# Antibody design against L-rhamnose mutarotase

The target is a bacterial L-rhamnose mutarotase.

Target sequence: MQKFGQVIRLKPEHYDEYVKAHAEVWPEVLAQIKASHIQNYSIFHHDGLLFAYFEYVGHDFEGDMAAMAADPITQKWWAWMKPMQQPLPEAGEAWWQNMEQVFELN

Starting antibody Fv, numbered sequentially along each chain: VH: EVQLVESGGGLVQPGGSLRLSCAASGYLSKIPYLNWVRQAPGKGLEWVGWISPVKGETTYAADFKRRFTFSLDTSKSTAYLQMNSLRAEDTAVYYCAKPPTLKFGGAGGEDVWGQGTLVTVSS VL: DIQLTQSPSSLSASVGDRVTITCSASQDILGLLNWYQQKPGKAPKVLIYFASYLYSGVPSRFSGSGSGTDFTLTISSLQPEDFATYYCQQYYGEPITFGQGTKVEIK

Modelled complex:
Amino acid sequence: MQKFGQVIRLKPEHYDEYVKAHAEVWPEVLAQIKASHIQNYSIFHHDGLLFAYFEYVGHDFEGDMAAMAADPITQKWWAWMKPMQQPLPEAGEAWWQNMEQVFELN
Amino acid sequence: EVQLVESGGGLVQPGGSLRLSCAASGYLSKIPYLNWVRQAPGKGLEWVGWISPVKGETTYAADFKRRFTFSLDTSKSTAYLQMNSLRAEDTAVYYCAKPPTLKFGGAGGEDVWGQGTLVTVSS
Amino acid sequence: DIQLTQSPSSLSASVGDRVTITCSASQDILGLLNWYQQKPGKAPKVLIYFASYLYSGVPSRFSGSGSGTDFTLTISSLQPEDFATYYCQQYYGEPITFGQGTKVEIK
Repeated sequence: MQKFGQVIRLKPEHYDEYVKAHAEVWPEVLAQIKASHIQNYSIFHHDGLLFAYFEYVGHDFEGDMAAMAADPITQKWWAWMKPMQQPLPEAGEAWWQNMEQVFELN
Repeated sequence: EVQLVESGGGLVQPGGSLRLSCAASGYLSKIPYLNWVRQAPGKGLEWVGWISPVKGETTYAADFKRRFTFSLDTSKSTAYLQMNSLRAEDTAVYYCAKPPTLKFGGAGGEDVWGQGTLVTVSS
Repeated sequence: DIQLTQSPSSLSASVGDRVTITCSASQDILGLLNWYQQKPGKAPKVLIYFASYLYSGVPSRFSGSGSGTDFTLTISSLQPEDFATYYCQQYYGEPITFGQGTKVEIK
């Protein structure tokens, strides 16, 4: 199992739209996330930042991400969501900045 | 990084058949969609269809779905385009390509095109 | 099917000119549009993906804008190496479609 912590900026003019959309995420998007072996996926907002946590329980991360990218409905969901977000400068091409895990309690 | 190389083009008579190959230098599982795109001499780009190596699904543009078939050989990291009942208007350079799409955790994927293989259908 | 209409079909311009090419989609495509450059005898290569994102290694004189149905590729200062044909391509819906192309010739 791999744990991911990620951060990105949410454009302030899109806060209400982003939160409303995530209250009713499209069922096919949710199904594809689960099919790609992602679980315990949460997104938190504070002070213009989105903090994501998820766990990956598959055995081929690159293949599971490619399967997610092969889903036409997921592409449309990302086309709606990504313009509301602003990558941090240090993230570069990664879009979401991966955070270092500094503590774990099992 | 994936590299794509087409092969199998050549001269064929109308009504004939030809199989094109698209060899990938990396694992096919890294490719959400593998596109076939053609370009007749002096003309624009035309989408033939795609195969998803990850999901094993295929879609063909309407003009091709009766005559063209996509397949994969994962052991050789190669995709195939089987063309049957060829016509003069099928004369074109054929590309296999992985254009950029959106991806999880990133803005978009890599753009990869082969150099193309020429099919000439001569009456 | 989603039709993409490019304008103009061809243009001639001088080195240093600002060049604008438009692409109109027959329906909303949510910005799922790429811009390609193709030189004679070569495969296409992407300049702009997702309507407005500059692909890695592409010169900053290229930019993309637009949303919904109307999209624009801009070359802020045309260079001799920019002689090529430019295509828009949508991937919102199947079949995947290309614009008819815009040939840019250097005066």

All structures and binding changes described here are computed predictions, not measurements.

## CDR-H3 and the light-chain contacts

Problem 1. Is heavy-chain T101P, in CDR-H3, predicted to give a stronger binder, a weaker one, or no change?

Solution. A much weaker one. Thr101 and proline both only graze target Gln75, while heavy-chain Lys55 loses contact with target Ala67. Proline restricts the backbone and removes its amide hydrogen, which may disturb the loop.

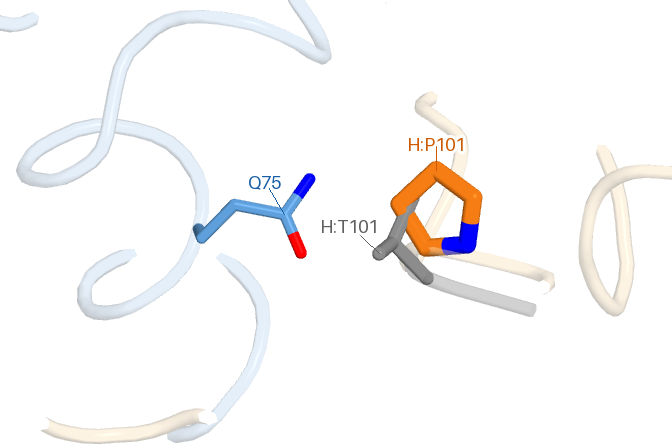
Heavy-chain T101P beside target Gln75, with the old side chain gray, the new one orange and the target blue. Each close-up shows one of several predicted models, with close polar atoms joined by dashes; some don't hold up in repeat predictions, and the text doesn't count them.

Problem 2. How does light-chain L30I, in CDR-L1, compare with the current lead, still the starting design, on predicted binding?

Solution. It falls behind. Leu30 rests against target Lys76, whereas isoleucine meets target Ala79. Heavy-chain Gly106 gains a backbone hydrogen bond to target Ala94, so the contacts give no clear reason for the setback.

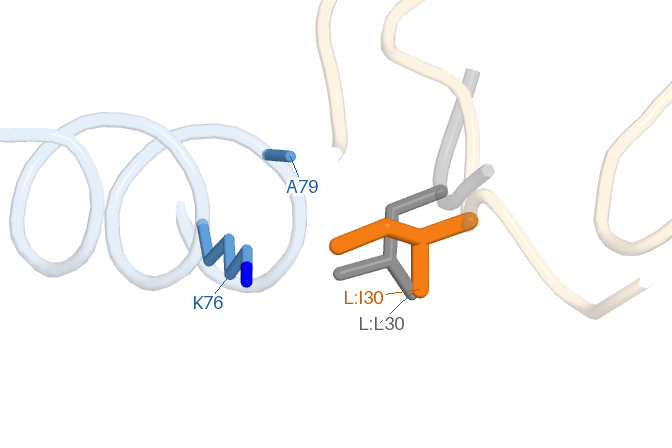
Light-chain L30I with target Lys76 and Ala79.

Problem 3. Are heavy-chain S29I in CDR-H1 and light-chain L32F in CDR-L1, together, bad news for predicted binding?

Solution. Yes. Isoleucine loses Ser29's faint contacts with target Asp60, Gly63 and Ala66. Phenylalanine adds target Gln75 to Leu32's partners, Lys76 and Ala79, but light-chain Leu30 leaves target Lys76 and heavy-chain Lys55 leaves target Ala67. Either replacement could be responsible.

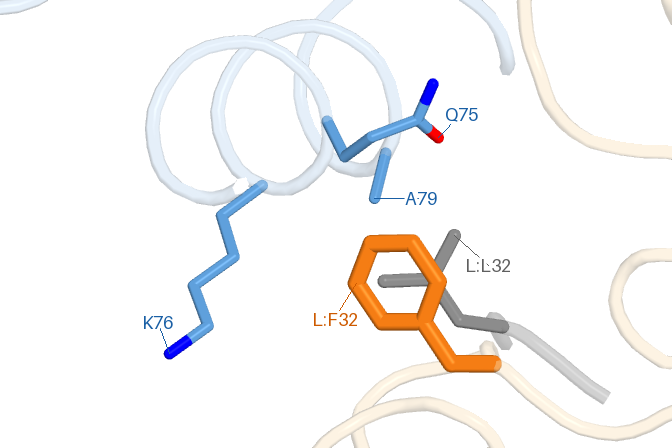
Light-chain L32F with target Gln75, Lys76 and Ala79.

Problem 4. What does heavy-chain T101I do to predicted affinity?

Solution. It raises it, and this variant becomes the current lead. Where threonine only brushed target Gln75, isoleucine packs against both Gln75 and Ala69. It keeps threonine's branched shape but is larger and nonpolar, probably filling spare room between these helical residues.

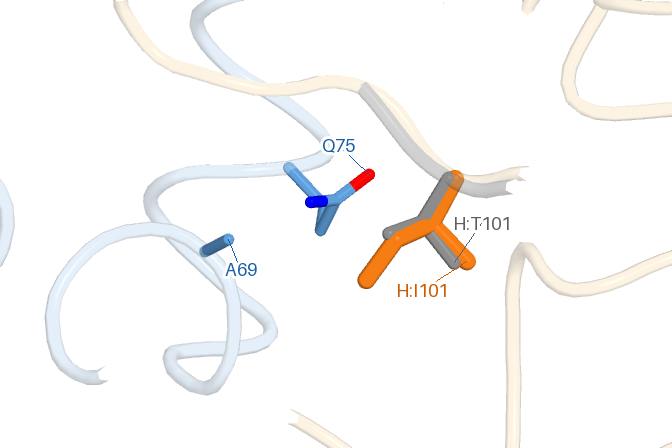
Heavy-chain T101I with target Ala69 and Gln75.

Problem 5. In which bin does light-chain Y92F, in CDR-L3, belong: stronger, weaker or unchanged predicted binding?

Solution. Essentially unchanged, so Tyr92 stays. Either ring lies against target Lys76, suggesting that the hydroxyl contributes little. Heavy-chain Phe104 picks up contact with target Ile38, without evident benefit.

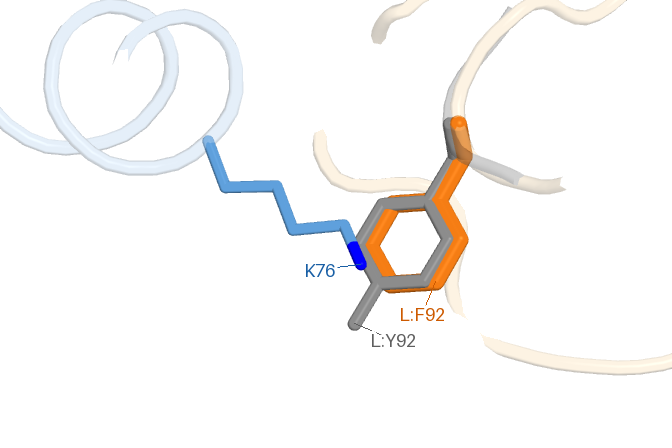
Light-chain Y92F beside target Lys76.

## Around target Ala70

Problem 6. How does heavy-chain K55L, in CDR-H2, stack up against the current lead on predicted binding?

Solution. It trails. Leucine preserves Lys55's packing against target Ala67 and Ala70 but cannot make its hydrogen bond to target Gln32. Lysine appears to do two jobs, packing with its carbon chain and bonding with its amino group.

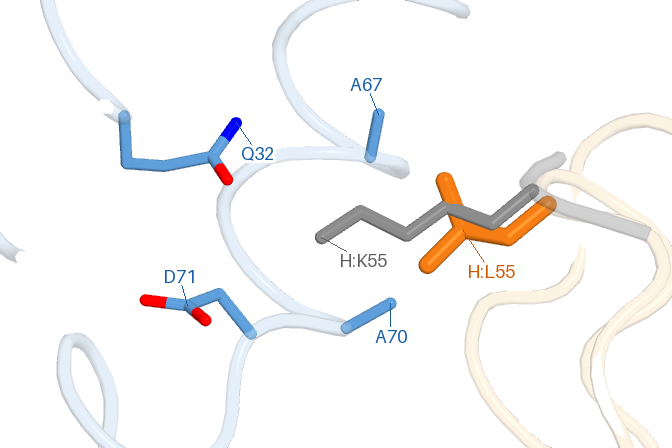
Heavy-chain K55L with target Gln32, Ala67, Ala70 and Asp71.

Problem 7. Is pairing heavy-chain P32H in CDR-H1 with light-chain Y53H in CDR-L2 bad news for predicted binding?

Solution. Yes, very bad news. Heavy-chain His32 retains proline's contacts with target Ala66, Ala69 and Ala70, while light-chain His53 hardly reaches target Trp95, against which tyrosine packed. Lost aromatic packing or lost proline rigidity could matter, and this round cannot separate them.

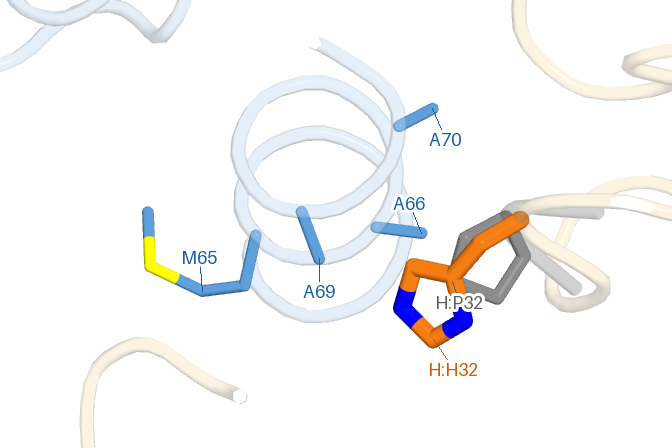
Heavy-chain P32H with target Met65, Ala66, Ala69 and Ala70.

Problem 8. What do heavy-chain Y33H in CDR-H1 and heavy-chain K103T in CDR-H3 jointly do to predicted affinity?

Solution. They raise it, and both are carried forward. Like tyrosine, His33 packs against target Ala70 and hydrogen-bonds to its backbone. Thr103 keeps lysine's backbone hydrogen bond to target Lys82, and heavy-chain Phe104 gains contact with target Ile38. Removing a positive charge near Lys82 may help, but neither replacement is tested alone.

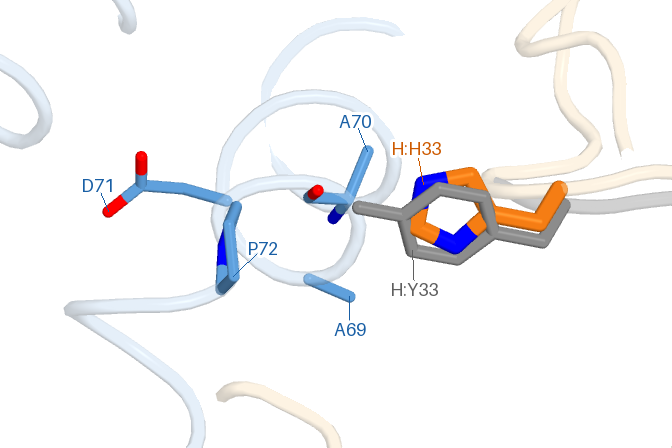
Heavy-chain Y33H with target Ala69, Ala70, Asp71 and Pro72.

## The CDR-H3 tip and its neighbors

Problem 9. Does heavy-chain G105N, in CDR-H3, make a predicted stronger binder, a weaker one, or no difference?

Solution. A stronger binder, which takes over as the current lead. Gly105 offers only a backbone-to-backbone hydrogen bond with target Trp95. Asparagine keeps it, adds hydrogen bonds to the backbone of target Trp95 and Trp96, and packs against both. Its short amide seems well matched to this loop's available backbone groups.

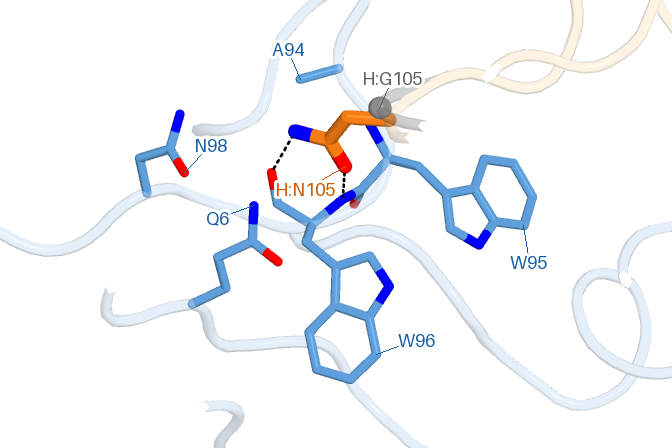
Heavy-chain G105N with target Gln6, Ala94, Trp95, Trp96 and Asn98.

Problem 10. Where does heavy-chain L102R in CDR-H3, combined with light-chain Y92F, stand against the current lead on predicted binding?

Solution. Behind it. Arginine keeps Leu102's backbone hydrogen bond to target Gln75 and its packing against Trp78 and Lys82, but loses Ala79. Heavy-chain Asn105 and Ala107 stop packing against target Trp95, and heavy-chain Gly106 loses its bond to target Lys82, though Ala107 gains a backbone bond to target Glu93.

Light-chain Phe92 still meets target Lys76 and made little difference in round 5. Arginine is therefore the likelier cause, perhaps through its length and its charge beside Lys82.

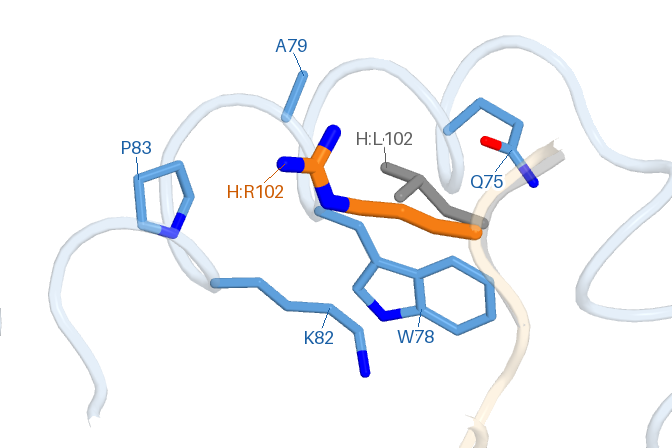
Heavy-chain L102R with target Gln75, Trp78, Ala79, Lys82 and Pro83.

Problem 11. Is light-chain L30V bad news for predicted binding?

Solution. It is neither good nor bad, and Leu30 stays. The shorter valine gives up target Lys76 and only skims Ala79, while heavy-chain Asn105 stops packing against target Trp95. Neither lost contact looks essential, so losing Lys76 is unlikely to explain round 2 by itself.

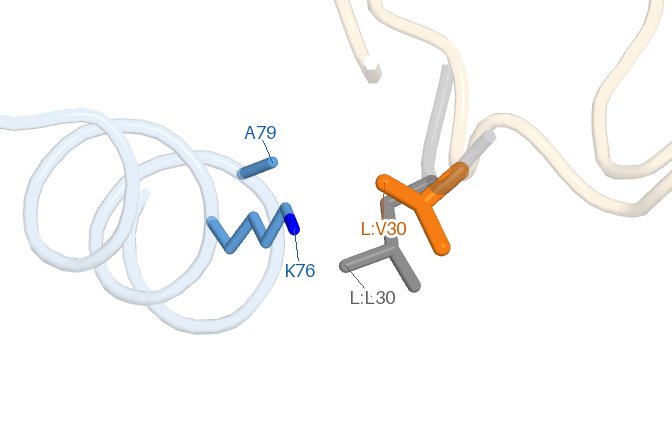
Light-chain L30V with target Lys76 and Ala79.

Problem 12. What happens to predicted affinity with light-chain F50R, in CDR-L2?

Solution. It drops sharply. Phe50 covers target Ala79 and Pro83, whereas arginine lies against target Lys82. Light-chain Leu30 shifts from target Lys76 to Ala79, and heavy-chain Asn105 loses its packing and a hydrogen bond with target Trp95. Uncovering a nonpolar patch while bringing like charges together is the probable cost.

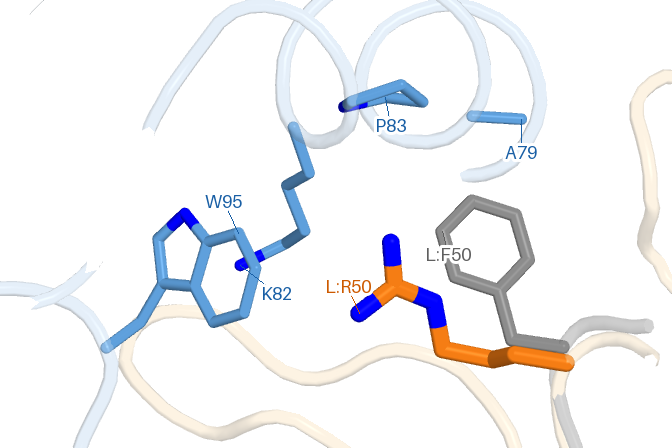
Light-chain F50R with target Ala79, Lys82, Pro83 and Trp95.

## Along the target helix bearing Trp78

Problem 13. Which describes heavy-chain F104I, in CDR-H3: stronger, weaker or unchanged predicted binding?

Solution. Far weaker. Phe104 occupies a hydrophobic pocket formed by target Ile38, Phe54, Met65, Met68 and Trp78. Isoleucine reaches only the last three, and heavy-chain Asn105 loses its packing against target Trp95 and Trp96 and a hydrogen bond to Trp95. Filling this pocket apparently takes the ring's size as well as its nonpolar character.

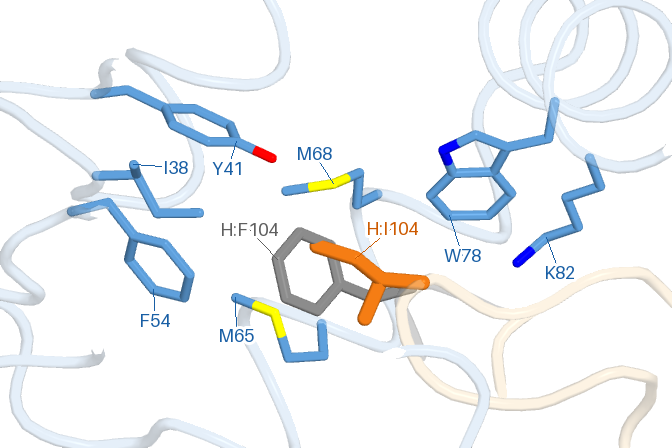
Heavy-chain F104I with target Ile38, Tyr41, Phe54, Met65, Met68, Trp78 and Lys82.

Problem 14. How do heavy-chain L102T and N105Y together compare with the current lead on predicted binding?

Solution. They fall far behind. Thr102 keeps leucine's other contacts but loses target Ala79. Tyr105 retains the backbone-to-backbone bond with target Trp95, yet trades asparagine's side-chain bonds and packing at Trp95 and Trp96 for contact with target Phe61 and Met65. Both losses may contribute, in unknown shares.

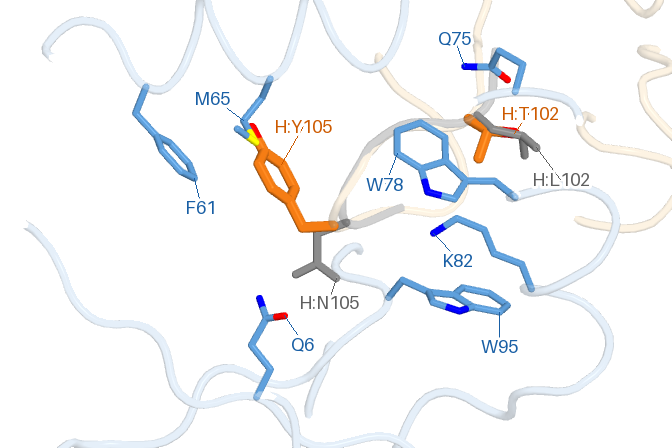
Heavy-chain N105Y and L102T with target Gln6, Phe61, Met65, Gln75, Trp78, Lys82 and Trp95.

Problem 15. Does light-chain L32N spell trouble for predicted binding?

Solution. Yes, serious trouble. In the current lead, Leu32 packs against target Ala79, which asparagine scarcely touches. Light-chain Leu30 also leaves target Lys76, and heavy-chain Asn105 stops packing against target Trp95. A polar amide is probably a poor partner for alanine's methyl group.

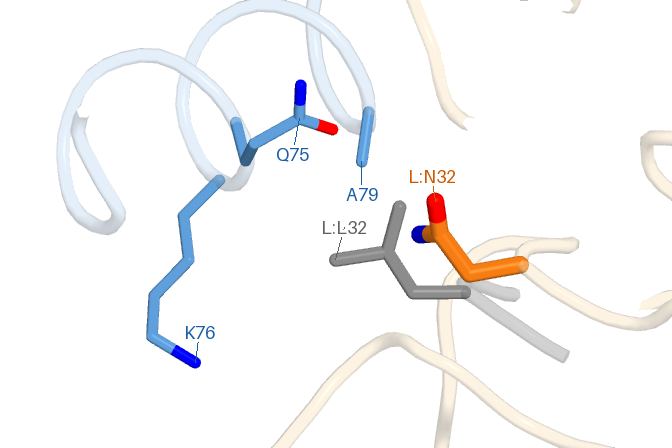
Light-chain L32N with target Gln75, Lys76 and Ala79.

Problem 16. What does heavy-chain L102E do to predicted affinity?

Solution. It reduces it greatly. Glutamate forms a salt bridge with target Lys82 and keeps the Gln75 backbone bond and Trp78 contact, but gives up leucine's packing against Ala79 and Lys82. Heavy-chain Ala107 also loses target Trp95. The salt bridge presumably cannot repay the cost of partly burying a charge in place of leucine.

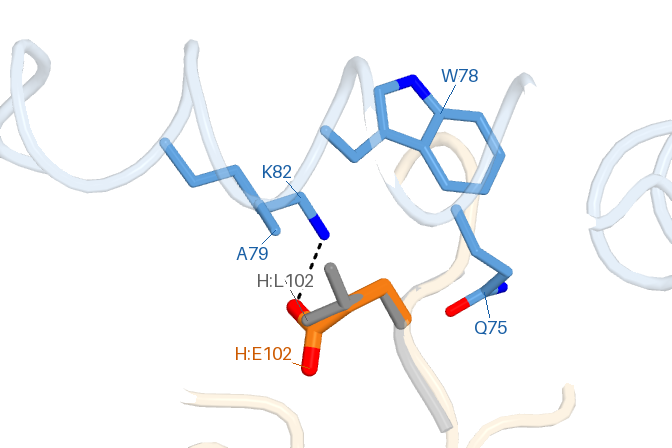
Heavy-chain L102E with target Gln75, Trp78, Ala79 and Lys82.

Problem 17. Is heavy-chain L102F predicted to bind more strongly, more weakly, or about the same?

Solution. Much more weakly. Phenylalanine keeps all of leucine's contacts, with target Gln75, Trp78, Ala79 and Lys82, so these do not explain the drop. Heavy-chain Asn105 loses its packing and a hydrogen bond with target Trp95, hinting that the bulkier ring displaces the loop.

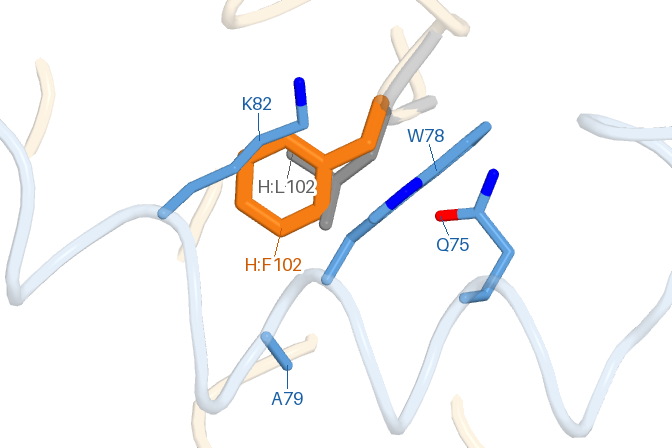
Heavy-chain L102F with target Gln75, Trp78, Ala79 and Lys82.

Problem 18. How does light-chain Y91F, in CDR-L3, stack up against the current lead on predicted binding?

Solution. Roughly level, so Tyr91 stays. Both rings merely brush target Gln75, and the hydroxyl seems dispensable. Heavy-chain Asn105 stops packing against target Trp95 but keeps its hydrogen bonds.

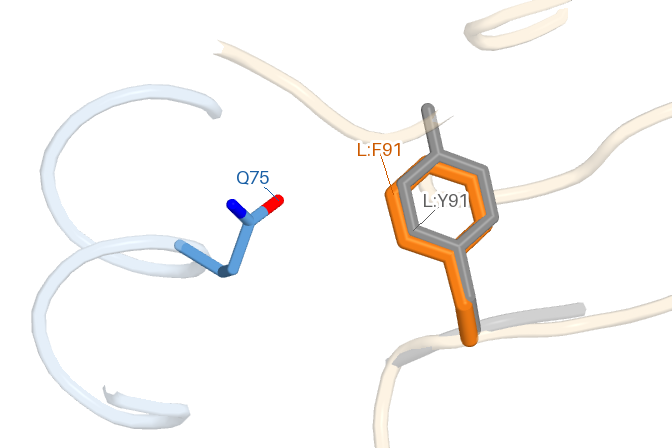
Light-chain Y91F beside target Gln75.

## The whole interface

The best design comes from round 9 and carries heavy-chain Y33H, T101I, K103T and G105N, with the light chain unchanged. Its interface is modelled with confidence, and it is predicted to bind far better than the starting design.

Final sequence: VH: EVQLVESGGGLVQPGGSLRLSCAASGYLSKIPHLNWVRQAPGKGLEWVGWISPVKGETTYAADFKRRFTFSLDTSKSTAYLQMNSLRAEDTAVYYCAKPPILTFNGAGGEDVWGQGTLVTVSS VL: DIQLTQSPSSLSASVGDRVTITCSASQDILGLLNWYQQKPGKAPKVLIYFASYLYSGVPSRFSGSGSGTDFTLTISSLQPEDFATYYCQQYYGEPITFGQGTKVEIK

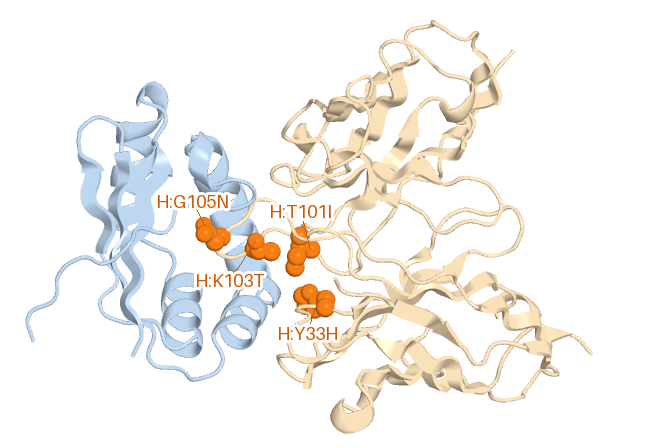
The final complex, with the target pale blue, the binder pale orange and side chains that differ from the start as orange spheres.

The predictions favor a closely fitted CDR-H3. They favor heavy-chain Ile101 against target Ala69 and Gln75, a medium-sized nonpolar Leu102 against Trp78, Ala79 and Lys82, and an aromatic Phe104 in the pocket reaching Ile38 and Phe54. Heavy-chain Asn105 supplies a small amide for the backbone of target Trp95 and Trp96.

Around this core, they favor heavy-chain Lys55 bonding to target Gln32, and heavy-chain His33 and Thr103 as a pair. Nonpolar light-chain Leu32 and Phe50 suit the patch at target Ala79 and Pro83. Light-chain positions 91 and 92 tolerate phenylalanine, and light-chain position 30 tolerates valine but is predicted to fare worse with isoleucine.

The predictions argue against proline at heavy-chain 101, charge or a bulky ring at 102, and shrinking 104 to isoleucine. They also discourage polar or charged replacements over target Ala79, and changing heavy-chain Pro32 and light-chain Tyr53 together to histidine.